Our target was a carrier domain-containing protein from Chloroflexota: MTTLSTVDRNTVLALVIASLCDLYEQNGITAGDEPGEDTYLIGRRALLDSLGLVTLIVDLEQKIEEIFDVALTLANERAMSQKHSPFLTVGSLADYICALLNEQRHA

Our starting binder was this nanobody: EVQLVESGGGLVQPGGSLRLSCAASGFTFSDYDMGWFRQAPGQEREFVALIANIFGIPDYEDSAKGRFTISRDNAKNTVYLQMNSLKPEDTGVYFCAAQLRGLGGEILKEYWGQGTQVTVSS

A model of the two together, with the target as the first chain:
Amino acid sequence: MTTLSTVDRNTVLALVIASLCDLYEQNGITAGDEPGEDTYLIGRRALLDSLGLVTLIVDLEQKIEEIFDVALTLANERAMSQKHSPFLTVGSLADYICALLNEQRHA
Amino acid sequence: EVQLVESGGGLVQPGGSLRLSCAASGFTFSDYDMGWFRQAPGQEREFVALIANIFGIPDYEDSAKGRFTISRDNAKNTVYLQMNSLKPEDTGVYFCAAQLRGLGGEILKEYWGQGTQVTVSS
Repeated sequence: MTTLSTVDRNTVLALVIASLCDLYEQNGITAGDEPGEDTYLIGRRALLDSLGLVTLIVDLEQKIEEIFDVALTLANERAMSQKHSPFLTVGSLADYICALLNEQRHA
Repeated sequence: EVQLVESGGGLVQPGGSLRLSCAASGFTFSDYDMGWFRQAPGQEREFVALIANIFGIPDYEDSAKGRFTISRDNAKNTVYLQMNSLKPEDTGVYFCAAQLRGLGGEILKEYWGQGTQVTVSS
């Protein structure tokens, strides 16, 4: 049985950024600034379209399962009912992933 | 033929509330981001709120956060803006917009309504 280590936010943040950058490259997108916490994932400032966001979410779910041995569903009723969407920025998504992973440690 | 028809504007006292509606037709509503922009006399049209076509993710300009709520009903082809705690600086013509987004921040199609007047004064 593999013991889960403490989830580091910077590790999750780096994962989100890497996945986003991979998608930018795959779609021929040239970002003006390097992605960071404040980078928008959807909305008027985002560089992905709706399909791109779905692809990012699926990719992250797969990578999270591979790395943390946890099956998460990021786009669920909980995510949709939050006052502030976890999918708005890289930072908000990283925070949401961390919250879900930490909850798995207490389940 | 594309139509965006705004309603729900009016005169309201500071601290009051209004609910704007925008009824859309002539395009596949569920494919478009829907939003609200406002324009005061002599000013450029400015962003207020947008709700993404997927997951219904809202985005707000800073002064609207916590006061305004954008929502959409794809079954009714309608987008709403609930405006609470209204201030005199919210006064202007509010335009509904539909935007079909492409990759890289490109807007592939964009439609605008005729606007509805919101006046906030004591």

The site included a loop bearing Ile42, Arg44 and Arg45, a hydrophobic helical face with Leu53, Val54 and Ile57, and further loop residues from Ala75 to Leu88. Both chains are numbered sequentially, without an antibody scheme. Every structure and binding outcome here was a computed prediction, with no experiment behind it. Each step modified the best design so far, the incumbent.

## Step 1: Two loops

We began with I57Q+R101N. Binder Ile57 rested against target Ile42, Ser85 and Phe87, and Arg101 against target Arg44. Applied to the starting design, the pair disfavored predicted binding and was dropped.

Gln57 kept those neighbors and hydrogen-bonded to Ser85, while Asn101 only grazed target Asp49. Losing arginine's reach was plausibly the cost, though neither substitution was isolated.

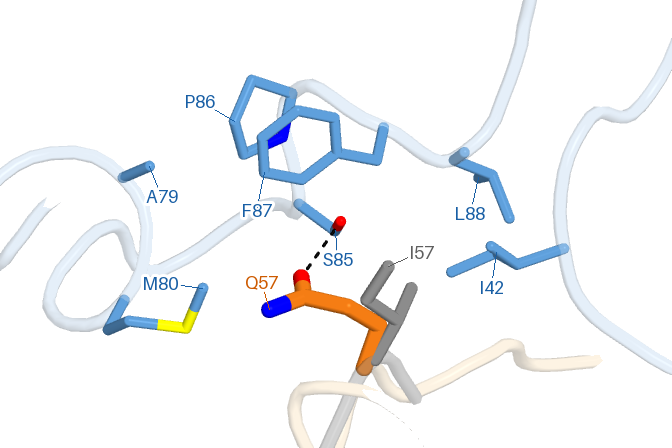
I57Q near target Ile42, Ser85 and Phe87, with the old side chain gray, the new orange and target residues blue. These views use one predicted model apiece and draw its polar contacts as dashes; the text follows the consensus of the predictions, so the two can differ.

## Step 2: Aliphatic swaps

Next came I57V+L108I, revisiting Ile57 alongside Leu108, which had no stable target contact. The model expected binding to hold, and the incumbent stayed.

Val57 touched target Ile42, Ser85 and Leu88, suggesting that a smaller hydrophobe could trade Phe87 for another partner.

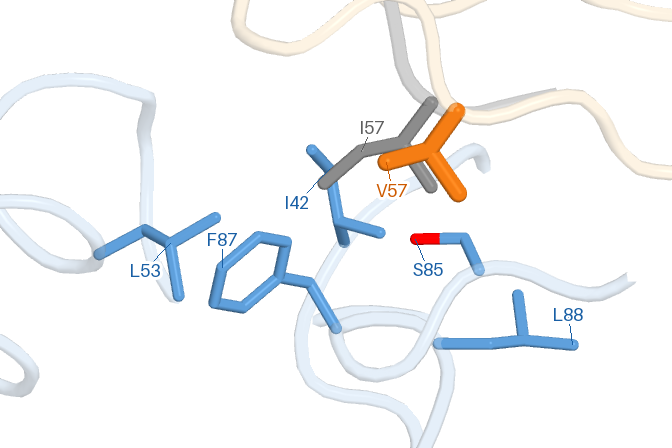
I57V beside target Ile42, Ser85, Phe87 and Leu88.

## Step 3: Backbone and charge

In G56N+P58A+Q99E, Pro58 had brushed target Leu88, while Gly56 and Gln99 lacked steady partners. Versus the incumbent, this variant was predicted to bind better, and all three substitutions were carried forward.

Glu99 formed a salt bridge with target Arg44, whereas contacts at 56 and 58 were unchanged. Charge pairing was an attractive explanation, but the credit belonged to the trio.

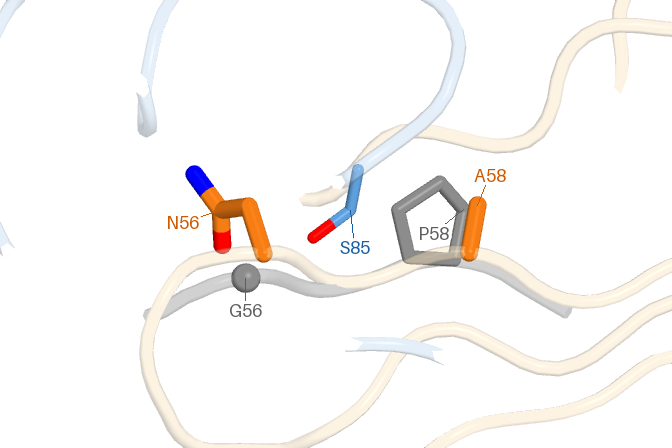
P58A+G56N with target Ser85.

## Step 4: A hydroxyl and a methyl

F55Y+I57V changed two packing residues. Phe55 lay against target Leu53, Val54, Ile57, Ala75, Met80 and Phe87, which I'll call the hydrophobic patch; binder Ile57 met target Ile42, Ser85, Phe87 and Leu88. With both substitutions, the modelled binder appeared to bind more tightly and became the incumbent.

Tyr55 kept the patch except target Ile57, and Val57 kept its predecessor's partners. Binder Ala52 and Ile54 regained packing against target Ile42 and Val54, respectively, so perhaps CDR2 settled more snugly.

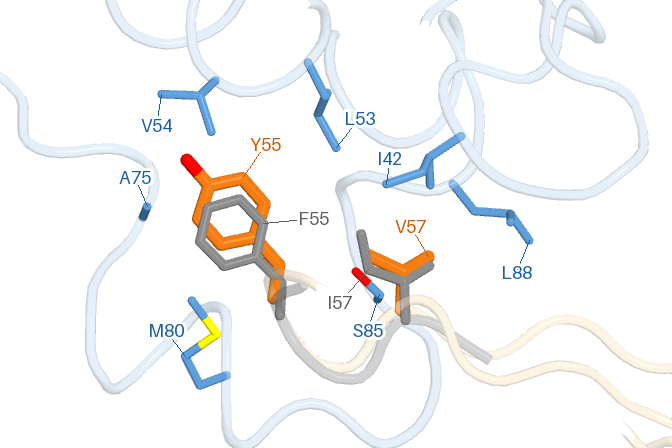
F55Y+I57V among target Ile42, Leu53, Val54 and Met80.

## Step 5: Two reversions

Y55F+A58P restored starting residues where Tyr55 met the patch and Ala58 skimmed target Leu88. Applied to the incumbent, it disfavored computed binding and was discarded.

Phe55 touched the same residues, and Pro58 grazed target Ser85 and Leu88. These contacts did not explain the decline.

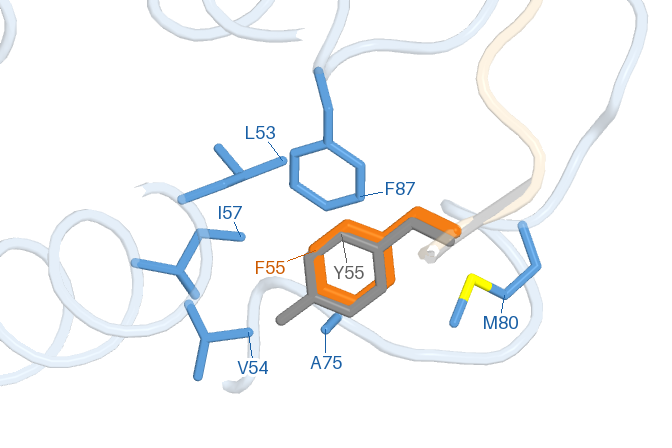
Y55F against target Leu53, Met80 and Phe87.

## Step 6: An amide at 57

V57Q alone replaced the valine lying against target Ile42, Ser85, Phe87 and Leu88. The model expected binding to rise, giving us a new incumbent.

Gln57 retained the first three partners and hydrogen-bonded to the backbone of target Ala79 and Phe87. Binder Asn56 also bonded to target Met80's backbone, and Ala58's backbone to target Ser85. Glutamine probably supplied both a stem for packing and a polar tip, which cast further suspicion on R101N in step 1.

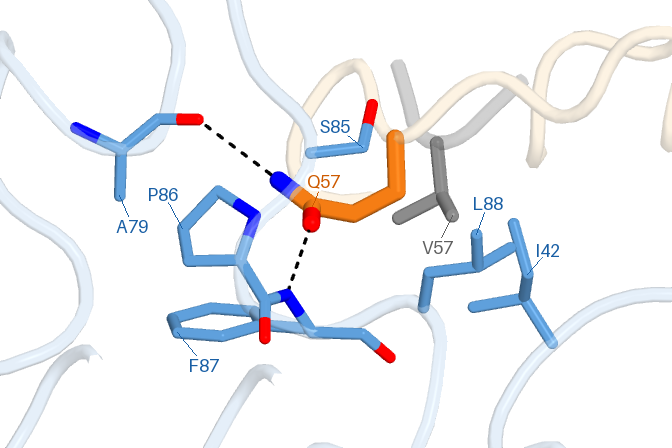
V57Q beside target Ile42, Ala79, Ser85 and Phe87.

## Step 7: Positions 55, 57 and 109

Y55F+Q57V+K109Q altered the patch tyrosine, that backbone-bonding glutamine, and Lys109, which had no steady partner. Versus the incumbent, it was predicted to bind worse and was set aside.

Phe55 still covered the patch, but Val57 could not make glutamine's hydrogen bonds, and Asn56 lost target Met80. Dismantling that network likely contributed.

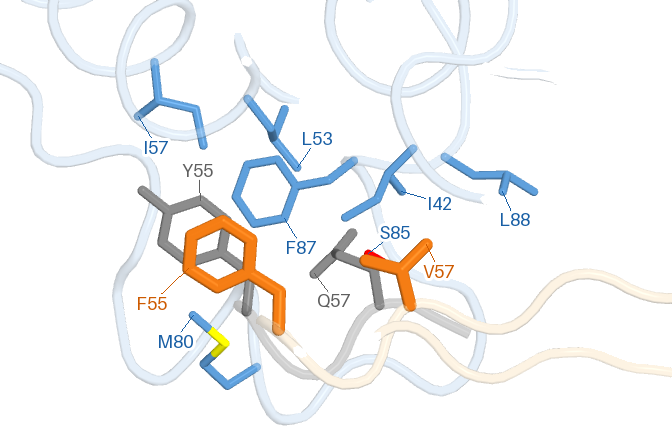
Y55F+Q57V near target Ile42, Met80 and Phe87.

## Step 8: Threonine at 51

I51T changed an isoleucine without lasting target contact. The modelled binder appeared to bind just as tightly, so the incumbent remained.

Thr51 found no partner either, presumably explaining the indifference.

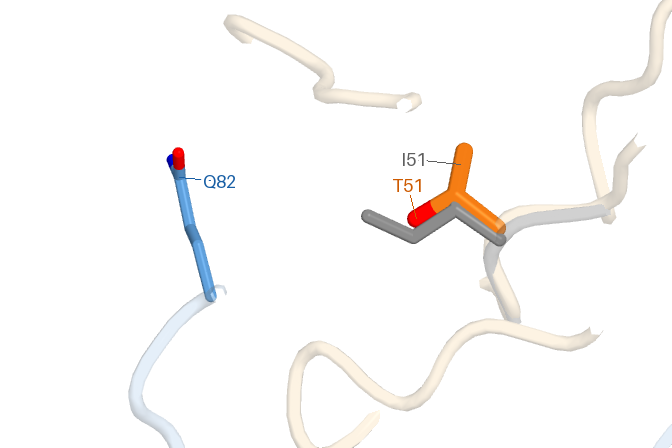
I51T with target Gln82.

## Step 9: Two alanines

Now consider D59A+G105A. Asp59 formed a salt bridge with target Arg45 and leaned on Leu88; Gly105 skimmed target Arg44, Ala46 and Leu47. The pair strongly disfavored predicted binding and was rejected.

Ala59 touched target Ile42 instead, while Ala105 kept glycine's light contacts. The missing salt bridge was the likelier cause.

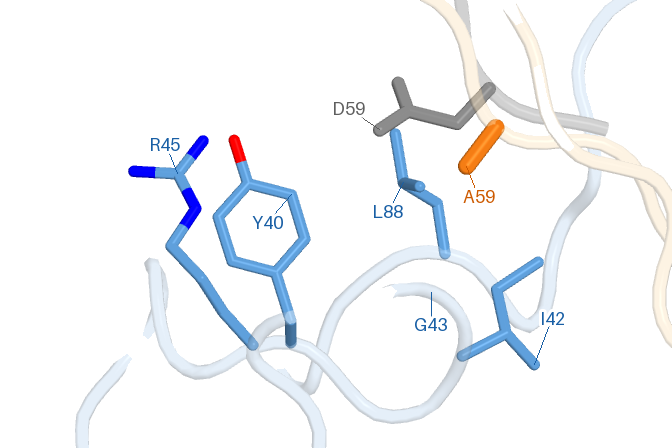
D59A near target Ile42, Arg45 and Leu88.

## Step 10: Neighbors in CDR3

Before L103Y+G104D, Leu103 nestled against target Asn27, Ile29, Leu48 and Asp49, and Gly104 shared a backbone hydrogen bond with target Leu47. The model expected binding to fall sharply, and the incumbent stood.

No reliable pose emerged. Added bulk may have obstructed the close backbone approach, or aspartate may have repelled target Asp49.

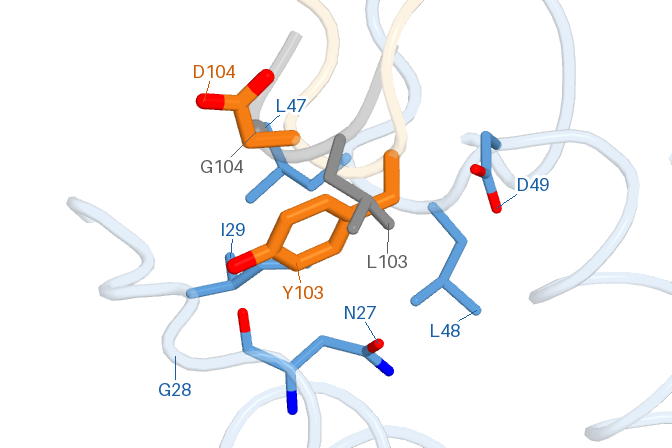
L103Y+G104D overlaid on the earlier pose, near target Asn27, Ile29, Leu47 and Asp49.

## Step 11: Across CDR2

L50Y+Q57K+D59V replaced Leu50, which touched target Gly43, along with the backbone-bonding Gln57 and the aspartate paired with target Arg45. Versus the incumbent, it was predicted to bind far worse and was dropped.

The binder could not be placed confidently. Removing an acid and adding a base plausibly suited this arginine-bearing surface poorly.

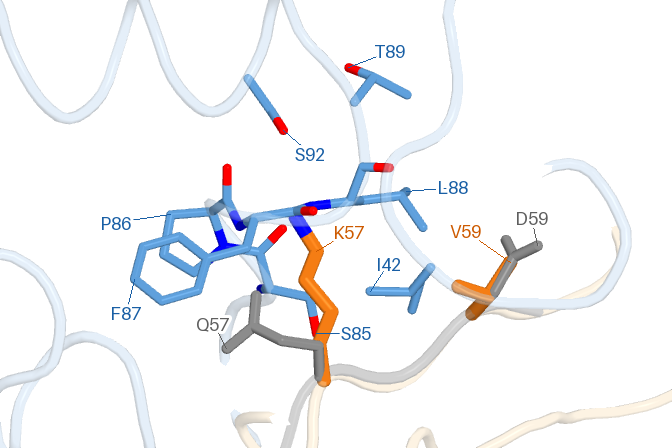
Q57K+D59V superimposed on the earlier pose, near target Ile42, Ser85 and Leu88.

## Step 12: An acid at 55

Y55E alone replaced the ring covering the hydrophobic patch. In the prediction, the binder appeared to bind far less tightly, so tyrosine stayed.

There was no trustworthy pose, but glutamate would probably sacrifice packing and put a charge among nonpolar side chains.

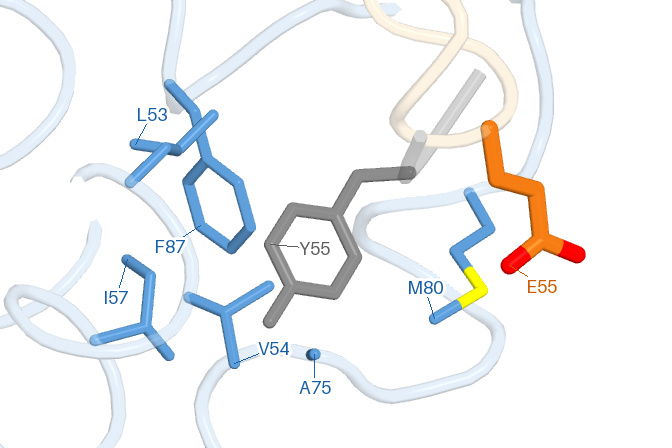
Y55E laid onto the earlier pose, among target Leu53, Met80 and Phe87.

## Step 13: Serine and phenylalanine

N53S+Y55F changed Asn53, which brushed target Ser50, and the patch tyrosine. Applied to the incumbent, it heavily disfavored computed binding and was discarded.

Ser53 hydrogen-bonded to Ser50, and Phe55 kept the patch. Asn56 lost its bond to target Met80 amid other gains and losses, which hardly explained so large a decline.

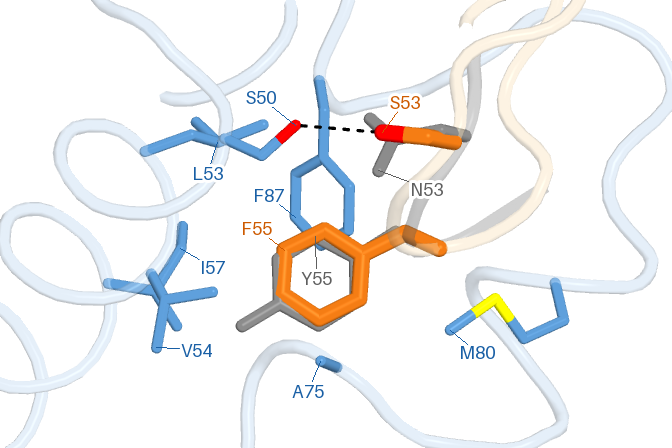
Y55F+N53S beside target Ser50, Leu53 and Met80.

## Step 14: Leucine and arginine

Y55L+N56R replaced the ring on the patch and the asparagine bonded to target Met80. The model expected binding to fall steeply, and neither substitution was kept.

Leu55 reached only target Phe87. Arg56 touched Met80 and formed a salt bridge with target Glu77, apparently too little to offset the lost packing and hydrogen bond.

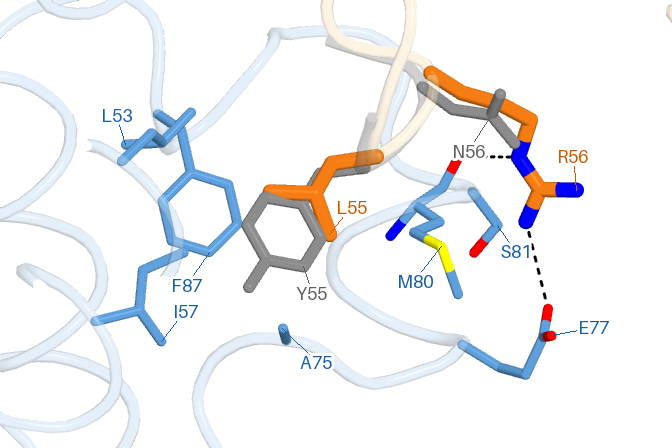
Y55L+N56R with target Glu77, Met80 and Phe87.

## Step 15: A ring and two glycines

Y55F+G102S+G104D involved the patch tyrosine, Gly102, which grazed target Leu47 and Asp49, and Gly104, bonded to Leu47's backbone. The variant was predicted to bind far worse than the incumbent, which stayed.

Its pose was uncertain. Both variants containing G104D fared badly, suggesting a need for glycine there, although that substitution was never tested alone.

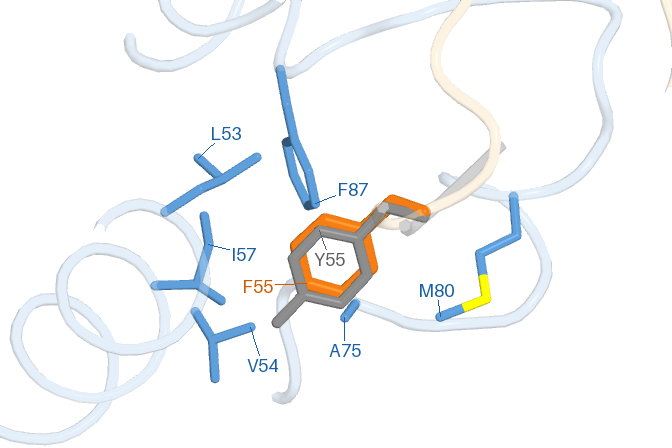
Y55F overlaid on the earlier pose, near target Leu53, Met80 and Phe87.

## Step 16: A ring and two charges

In Y55G+E99L+R101Y, Tyr55 had covered the patch, Glu99 had paired with target Arg44, and Arg101 had hydrogen-bonded to the backbone of target Gly43, Ala46 and Leu48. The modelled binder appeared to bind much less tightly and was rejected.

No dependable pose remained, perhaps because three different anchors disappeared together.

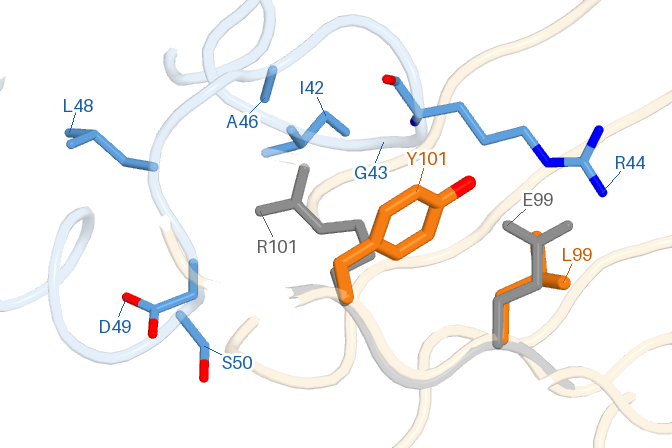
R101Y+E99L superimposed on the earlier pose, near target Gly43, Arg44, Ala46 and Leu48.

## What the target wanted

The best design came from step 6, carried F55Y+G56N+I57Q+P58A+Q99E, and was predicted to bind far better than the start, with a confident interface: EVQLVESGGGLVQPGGSLRLSCAASGFTFSDYDMGWFRQAPGQEREFVALIANIYNQADYEDSAKGRFTISRDNAKNTVYLQMNSLKPEDTGVYFCAAELRGLGGEILKEYWGQGTQVTVSS

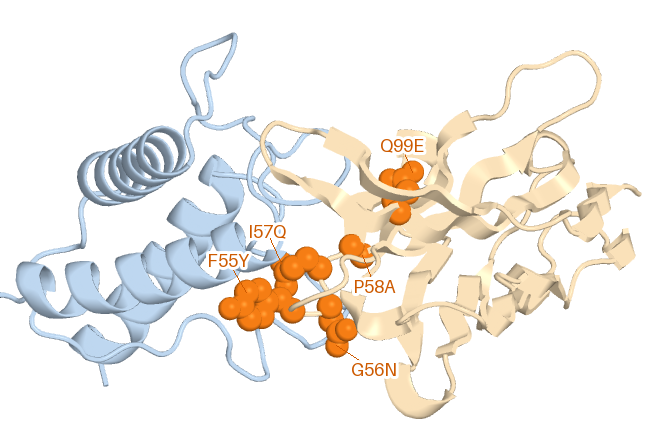
The final complex, with the target pale blue, the binder pale orange and side chains differing from the start as orange spheres.

So what should you take away? In CDR2, the predictions favored an aromatic ring at 55 over the hydrophobic patch, probably tyrosine, though it was never compared with phenylalanine in isolation. Glutamine at 57 had the cleanest support, combining packing with hydrogen bonds to the target backbone, joined by Asn56.

On evidence from combined substitutions, they also favored acids at 59 and 99 facing target Arg45 and Arg44, arginine at 101 reaching the target backbone, and hydrophobic Leu103 beside a compact Gly104. They disfavored an acid at 55, and combinations that removed that ring, stripped the salt bridges or added bulk at binder positions 102 to 104.